A fasciclin-like protein and the nanobody loops that meet it

A leucine on one of the target's helices sits in the middle of this binding site, with a lysine one turn away and a stretch of hydrophobic strand residues nearby. The target is a secreted and surface protein containing fasciclin-like repeats, from Bacillaceae, and the sequence here may be just one domain of it. The binder is a nanobody, numbered sequentially along its chain rather than by an antibody scheme.

Target: MVETLKGEGPFTVFAPTDEAFNKLLKDLGITADELLARQDLKDILLYHVLPGKVMSGDLKEGMQAQTLAKKNVTISLDPVQVNEANVVTPDVEASNGVIHVIDKVLLPK

Starting nanobody: EVQLVESGGGLVQTGDSLRLSCAASGSSDYIFMSAWFRQAPGKQRELVARVLLFLFKHYADFAKVRFTISRDTAKQTVYLQMSSLRPEDTAVYYCAVEDFDHEYWGQGTQVTVSS

Predicted complex (target, then binder):
């Protein structure tokens, strides 16, 4: 039911580019199939998601934001970054929130 | 609960193109993966393509030149653009999506490619 999503609020997704994912595969020395078979894949994906709709204008230098993986990402400004990843296209509207395109895959620490 | 409705299948000739659509409705936490699978008569269901976190696309070898998967998050719709169709592409095509807790499947749409 749509009401369930409204009760949890909208989501903010940090979406890595294809290039960012391909770089991760190269750095880890694995194939896409191997990445998709990892037991920690869900935690990695949840680390890219914030509860609520956080627009780029809401971001503050040094801000700690808790992800759905229950671990924080750190926001930097000038340039806009999430951890070490640059936000290359902010504020892409989605039906249930907002997407920020980033140039690096976020890995939980 | 997520409900999936596939459309766009049909009877076409070798060399034609088709665009399959999968419309998602209902409630869900967050859909992080969307995919198309297919099953030809007498064969096992096989992956065609998937999209992870809206942008990362992964294709089976047979599909990566001729097929394109895309997702429209504003419409909650997943597409499979198929070009240069061949008789061996004849199959029922299924849409699947995953949220963090559940996997959902559509009923399938028939694609038949004649010589």
């Amino acid at each position: 039911m749509v009401e369930t999503l409204k009760g949890e609020g909208p989501f903010t997704v940090f979406a890595p580019t294809d290039e960012a994912f391909n770089k991760l595969l190269k750095d880890l020395g694995i194939t896409a199939d191997e990445l998709l078979a990892r037991q920690d894949l869900k935690d990695i994906l949840l680390y890219h998601v914030l509860p609520g709709k956080v627009m780029s204008g809401d971001l503050k230098e040094g801000m700690q934001a808790q992800t759905l993986a229950k671990k924080n990402v750190t926001i930097s400004l000038d340039p806009v970054q999430v951890n070490e990843a640059n936000v290359v296209t902010p504020d892409v509207e989605a039906s249930n929130g907002v997407i920020h395109v980033i140039d690096k895959v976020l890995l939980p620490k | 609960e997520v409900q999936l409705v596939e459309s766009g299948g049909g009877l076409v000739q070798t060399g034609d193109s088709l665009r399959l659509s999968c419309a998602a409705s209902g409630s869900s936490d967050y859909i992080f993966m969307s995919a198309w699978f297919r099953q030809a008569p007498g064969k096992q269901r096989e992956l065609v393509a998937r999209v992870l976190l809206f942008l990362f696309k992964h294709y089976a070898d047979f599909a990566k030149v001729r097929f394109t998967i895309s997702r429209d998050t504003a419409k909650q719709t997943v597409y499979l653009q198929m070009s240069s169709l061949r008789p061996e592409d004849t199959a029922v095509y299924y849409c699947a999506v995953e949220d963090f807790d559940h996997e959902y499947w559509g009923q399938g749409t028939q694609v038949t490619v004649s010589s």

Every structure and every change in binding described here comes from computation, with nothing measured. At the start, all three nanobody loops, CDR1, CDR2 and CDR3, touch the target, and both CDR1 and CDR2 reach that central leucine, L45. Mutations are always in the nanobody. Each variant is built on, and compared with, the best design so far, which I call the template.

Predicted affinity after Y30F, in CDR1, improves. Tyrosine and phenylalanine both rest against the target's F11, V13 and V49, and the nanobody's Q76 now also meets target S95. The patch under the ring is hydrophobic, so shedding a hydroxyl plausibly makes for a better match. This variant becomes the template.

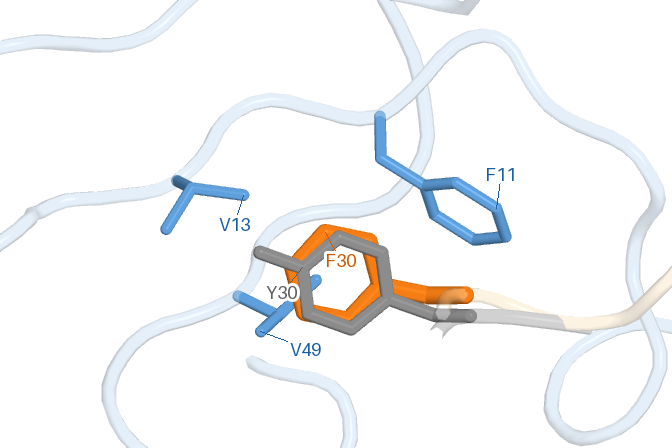
Y30F beside target F11, V13 and V49, with the old side chain gray, the new one orange and target residues blue. Here and below, any dashes link polar atoms that lie close in one sampled model; the text counts only contacts that most of the models share.

The modelled effect of D29A, next door, leaves target engagement comparable to the template's. The aspartate lies against target K6, while alanine only grazes L5, G7 and N96. A salt bridge from the nanobody's D101 to target K42 also disappears. Neither loss seems to matter much, and the template stays.

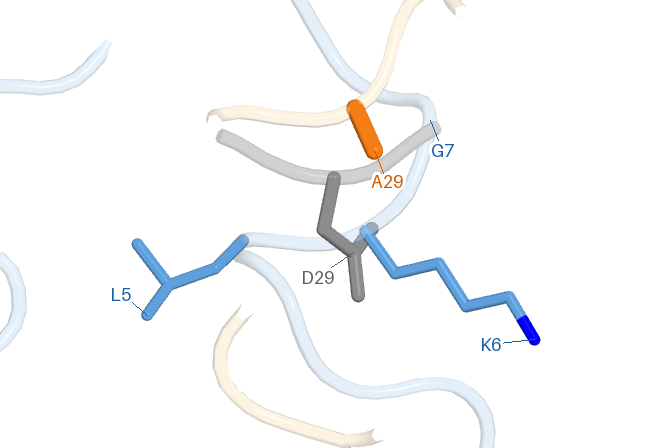
D29A with target L5, K6 and G7.

Introduce D29A together with F32Y and what you get is no real shift in predicted binding. Alanine again makes only glancing contact, and the D101 salt bridge is again missing. At position 32, also in CDR1, tyrosine leans on target L45 as phenylalanine does, so the extra hydroxyl appears tolerated. Neither mutation is kept.

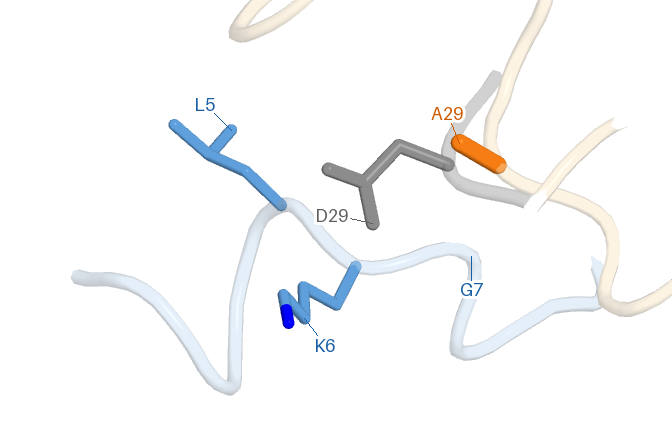
D29A, from the variant with F32Y, near target L5, K6 and G7.

The F56M and F100Y variant's predicted affinity rises above the template's. In CDR2, methionine 56 keeps target F21 and trades D18 for P16, a more natural partner for a nonpolar chain. In CDR3, tyrosine 100 retains the contacts with target K42 and L46, including a backbone hydrogen bond to K42, and also reaches L5. Broader hydrophobic contact may outweigh the loss of D101's salt bridge, though the credit cannot be divided. Both mutations enter the template.

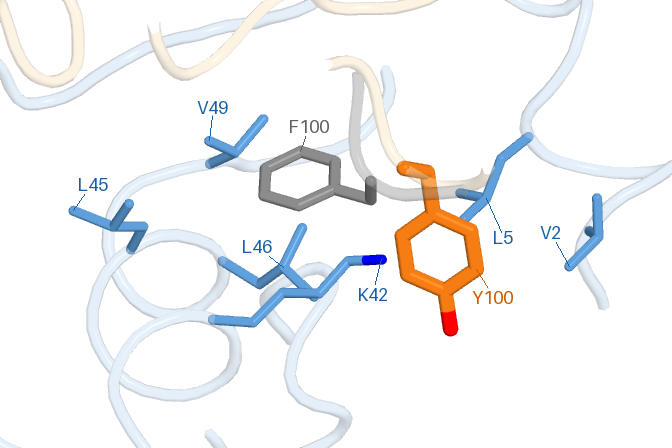
F100Y among target V2, L5, K42, L45, L46 and V49.

If R50G and D101I are made, the nanobody is expected to bind far worse. The model can no longer place it confidently on the target. Arginine 50 in CDR2 had rested on target L36, whereas aspartate 101 had only brushed V2 and K42. Glycine removes a whole side chain and may loosen the start of CDR2, but either mutation could be responsible. Both are dropped.

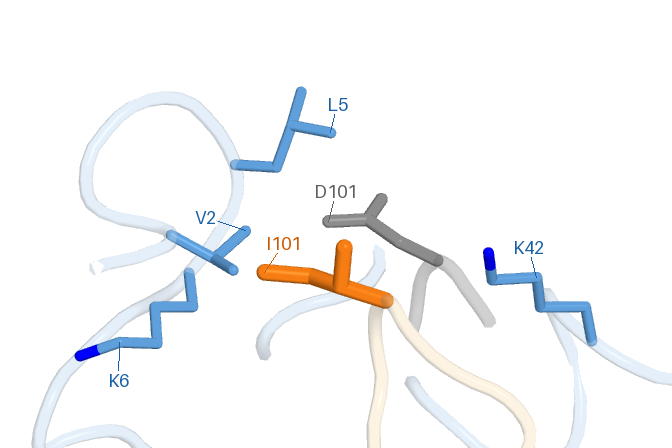
D101I with target V2, L5, K6 and K42.

Computed affinity after L53R falls sharply, and no reliable binding pose remains. In the template, this CDR2 leucine nestles against target L45 and H48. Arginine probably brings too much length and an unwelcome charge to a close, largely nonpolar fit. Leucine stays.

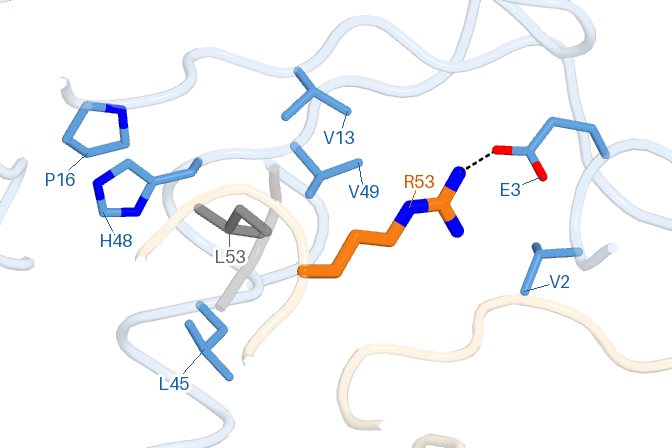
L53R amid target V2, E3, V13, P16, L45, H48 and V49.

The predicted effect of F30Y with H58R is a large drop in target engagement. Tyrosine 30 leaves the target's F11, V13 and V49 and just skims L5 and G7. In CDR2, arginine 58 keeps target A32 but exchanges L36 and a hydrogen bond to D33 for F21 and a hydrogen bond to N22. Tyrosine occupied the hydrophobic patch in the starting design, so its hydroxyl alone is unlikely to explain the displacement. The pair is discarded.

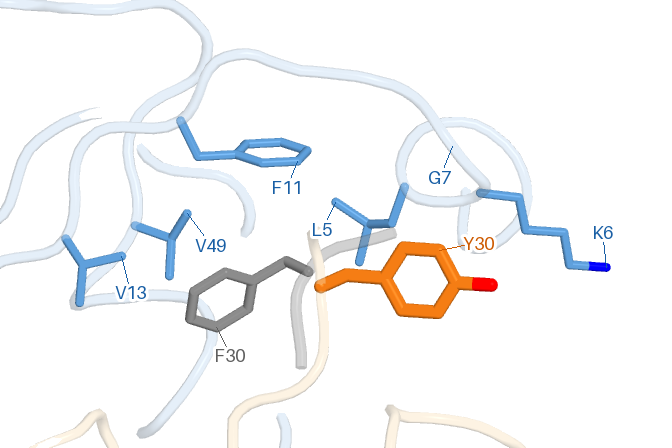
F30Y with target L5, K6, G7, F11, V13 and V49.

Introduce L52P and what you get is a steep decline in predicted binding. This CDR2 leucine spans target F21, L36 and L45, while proline hardly reaches the latter two. The whole pose shifts, pulling the nanobody's L53 off target H48 and its F54 off I99. Proline likely both shortens the hydrophobic reach and distorts the loop's backbone. The template stands.

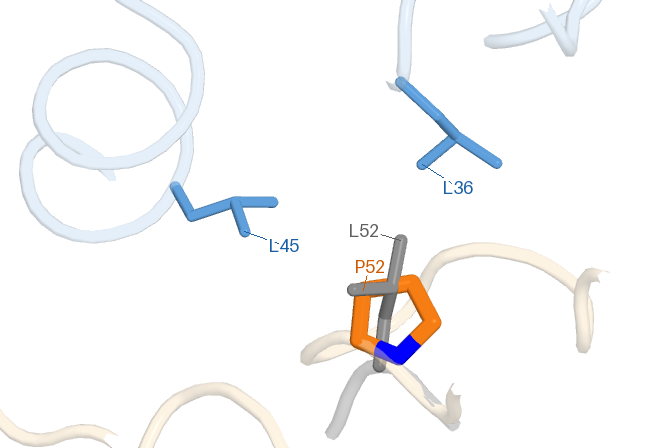
L52P near target L36 and L45, with the old binder laid onto the new pose.

The M33I variant's modelled affinity climbs above the template's. In CDR1, methionine touches target L41 and L45, and isoleucine keeps only L45. Around it, though, the nanobody's F32 moves from target K42 to L46, D99 gains a backbone hydrogen bond to K42, and Y100 hydrogen bonds to D43. The stiffer, branched side chain may help seat CDR3 against the helix. M33I is carried forward.

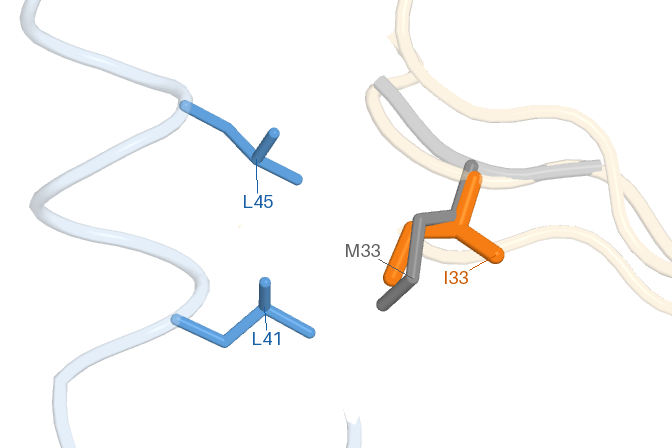
M33I beside target L41 and L45.

If L53V is made, the nanobody is predicted to bind much worse, with no trustworthy pose. Valine is hydrophobic too, but it is shorter and branches next to the backbone, so it may not fill the space leucine occupies against target L45 and H48. Taken with L53R, this suggests that shape matters here as well as greasiness. Leucine is retained.

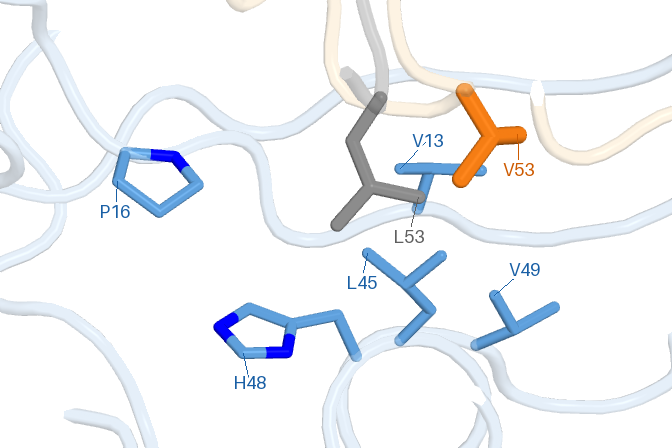
L53V with target V13, P16, L45, H48 and V49.

Predicted affinity after F54K and D99Y is greatly reduced. In CDR2, lysine 54 holds on to target I99 but loses V13, and the neighboring L55 lets go of target P16 and T17. In CDR3, tyrosine 99 gives up the backbone hydrogen bond to target K42 and only grazes G7. A charge on the hydrophobic strands and a disturbed CDR3 could each contribute. Neither mutation survives.

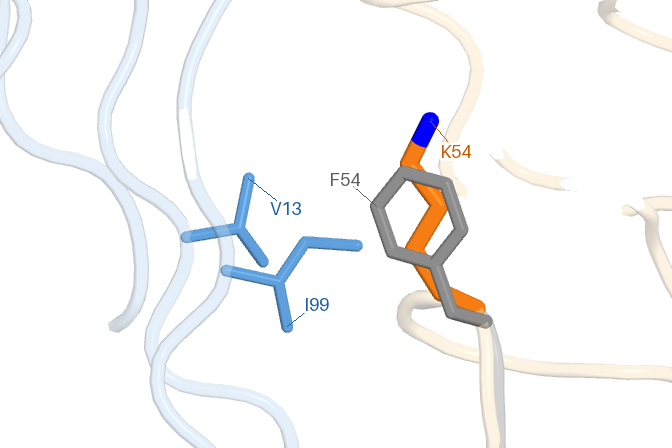
F54K against target V13 and I99.

The computed effect of F54G is weaker target engagement. Glycine makes no lasting contact where the ring had covered target V13 and I99. The nanobody's L53 picks up V13, but its L55 loses target P16 and T17, and its E98 loses a salt bridge to K42. The ring appears to support its neighbors as well as cover the strands, and it stays.

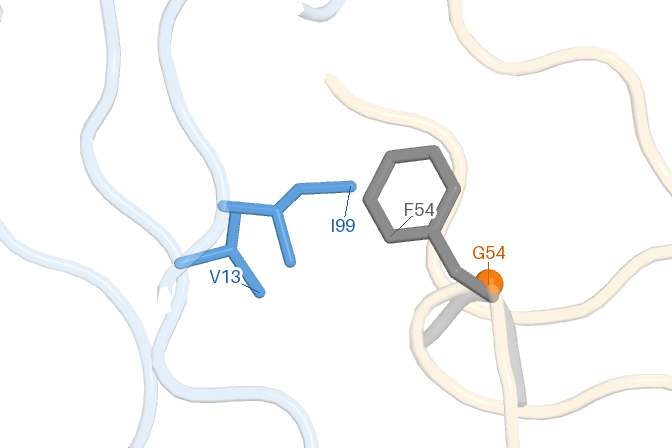
F54G at target V13 and I99.

Introduce L55F and what you get is an improvement in predicted binding. Phenylalanine keeps this CDR2 position's contacts with target P16, T17 and V101 and adds A15. The nanobody's F54 also reaches target A15 and its K57 settles against D18, although L52 loses target L45. A broad ring seems to cover this mostly nonpolar surface more fully than leucine. L55F joins the template.

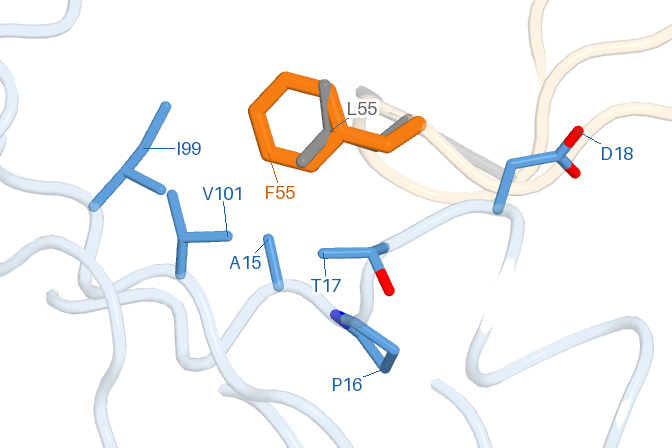
L55F among target A15, P16, T17, D18, I99 and V101.

The D29T and K57E variant's predicted affinity sinks far below the template's, and its placement becomes uncertain. Aspartate 29 had only skimmed target L5 and K6, while lysine 57 in CDR2 lay against D18 and made a backbone hydrogen bond to it. Glutamate would put like charges side by side, making K57E the likelier culprit, though it is not tested alone. Both are set aside.

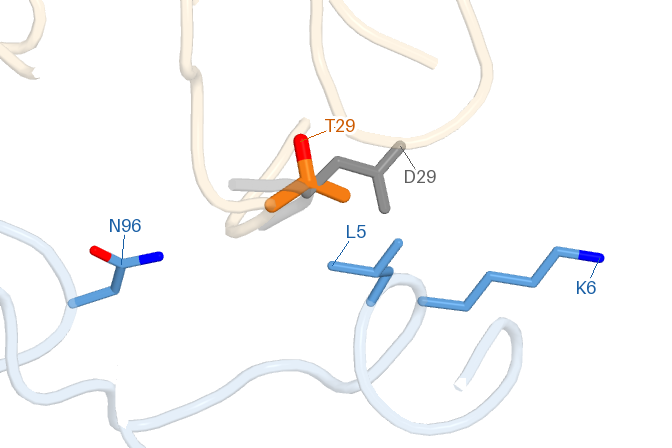
D29T near target L5, K6 and N96, with the variant laid onto the earlier design's pose.

If F32V and F54Y are made, the nanobody is expected to bind better. Valine 32, though smaller, keeps target L45 and L46 and adds K42. Tyrosine 54 covers the same target V13, A15 and I99 as phenylalanine. Elsewhere, the nanobody's L52 regains target L45, F55 reaches I99, and Y100 rests on D43. The loops seem to fit more closely overall, with neither mutation isolated as the cause. Both go into the template.

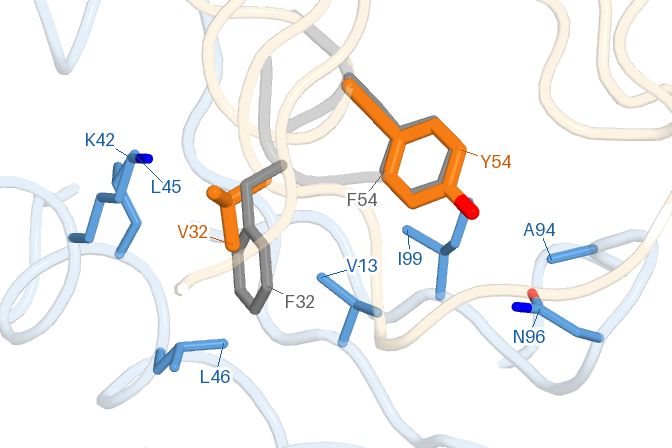
F54Y and F32V with target V13, K42, L45, L46, A94, N96 and I99.

Modelled affinity after I33Q is reduced. Isoleucine sits against target L45, whereas glutamine makes only faint contact with L41 and L45. The nanobody's V32 slips off target K42, and D99 loses its backbone hydrogen bond there. A flexible, polar side chain probably suits these leucines poorly and gives the nearby loops less support. Isoleucine remains.

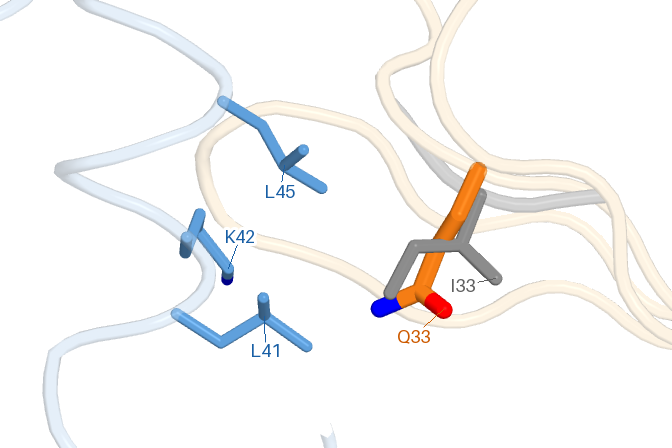
I33Q beside target L41, K42 and L45.

The predicted effect of L53Y with E98W is a severe loss of target engagement, leaving no dependable pose. Tyrosine may be too bulky for leucine's place against target L45 and H48. In CDR3, tryptophan removes the glutamate that lies along target K42 and forms a salt bridge with it. Position 53 has already proved sensitive, but the blame could be shared. Neither is adopted.

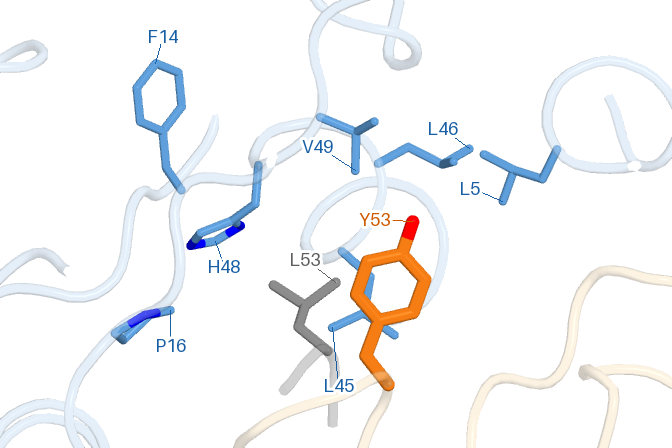
L53Y amid target L5, F14, P16, L45, L46, H48 and V49.

Introduce D29S and what you get is essentially no shift in computed binding. The aspartate now rests on target K6 and hydrogen bonds to its backbone, while serine merely brushes G7. As with alanine, giving up contact here seems to cost little. The template keeps its aspartate.

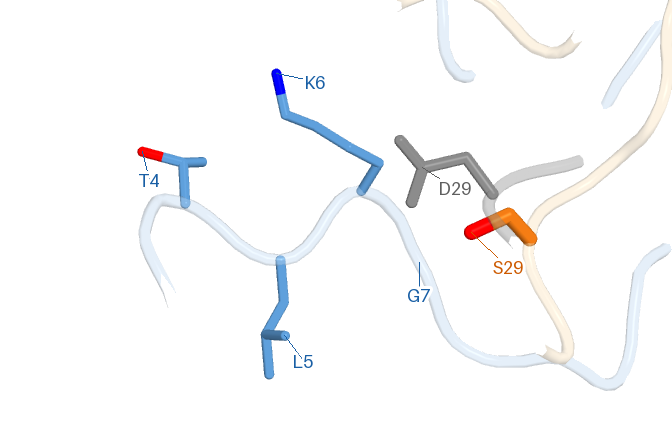
D29S near target T4, L5, K6 and G7.

The V32Y and F55L variant's predicted affinity slips below the template's. Tyrosine 32 touches the same target K42, L45 and L46 as valine. Leucine 55 loses target I99, while its neighbor Y54 loses A15 and K57 loosens against D18. New contacts, including a salt bridge from D101 to target K6, do not compensate. The earlier gain from L55F points toward position 55, though V32Y may contribute. The template is unchanged.

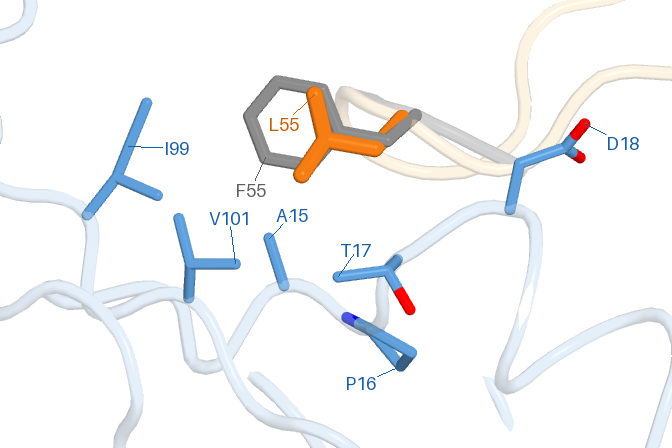
F55L with target A15, P16, T17, D18, I99 and V101.

That template is the best design of the run. It carries Y30F, F32V, M33I, F54Y, L55F, F56M and F100Y, has a confidently modelled interface, and is predicted to bind far better than the starting nanobody.

Final nanobody: EVQLVESGGGLVQTGDSLRLSCAASGSSDFIVISAWFRQAPGKQRELVARVLLYFMKHYADFAKVRFTISRDTAKQTVYLQMSSLRPEDTAVYYCAVEDYDHEYWGQGTQVTVSS

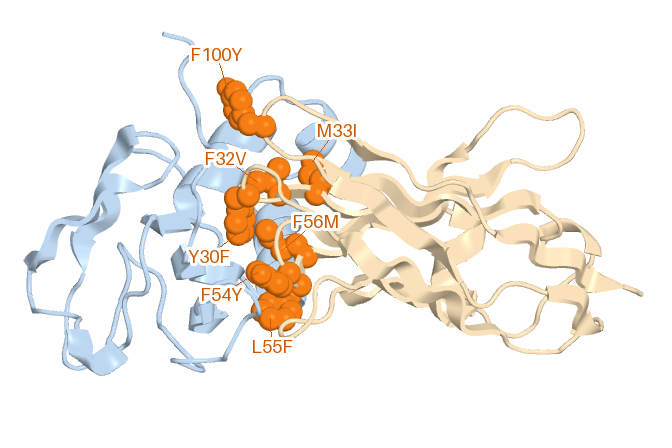
The whole final complex, with the target pale blue, the nanobody pale orange and side chains that differ from the start as orange spheres.

For this target, the predictions favor a hydrophobic CDR2 with closely fitted shapes. Leucines at 52 and 53 hold the area around target L45. Aromatic rings at 54 and 55 cover the strand residues V13, A15, I99 and V101, with methionine 56 beside target P16 and F21. In CDR1, they favor phenylalanine 30 on the target's F11, V13 and V49 and isoleucine 33 against L45. Position 32 takes valine in the best design but has also accommodated rings, and position 29 accepts alanine or serine.

Polar contacts line the edges. The favored design keeps K57 by target D18, H58 hydrogen bonded to target D33, and framework T73 paired with the backbone of target S95. In CDR3, E98 forms a salt bridge with target K42, the backbones of D99 and Y100 hydrogen bond to that lysine, and Y100 also hydrogen bonds to D43.

The predictions argue against replacing leucine 53, even with valine, and against proline at 52, glycine at 54 or glutamine at 33. On the weaker evidence of paired mutations, they also discourage lysine at 54, glutamate at 57, glycine at 50, arginine at 58, and bulky rings in place of the acidic residues at 98 and 99.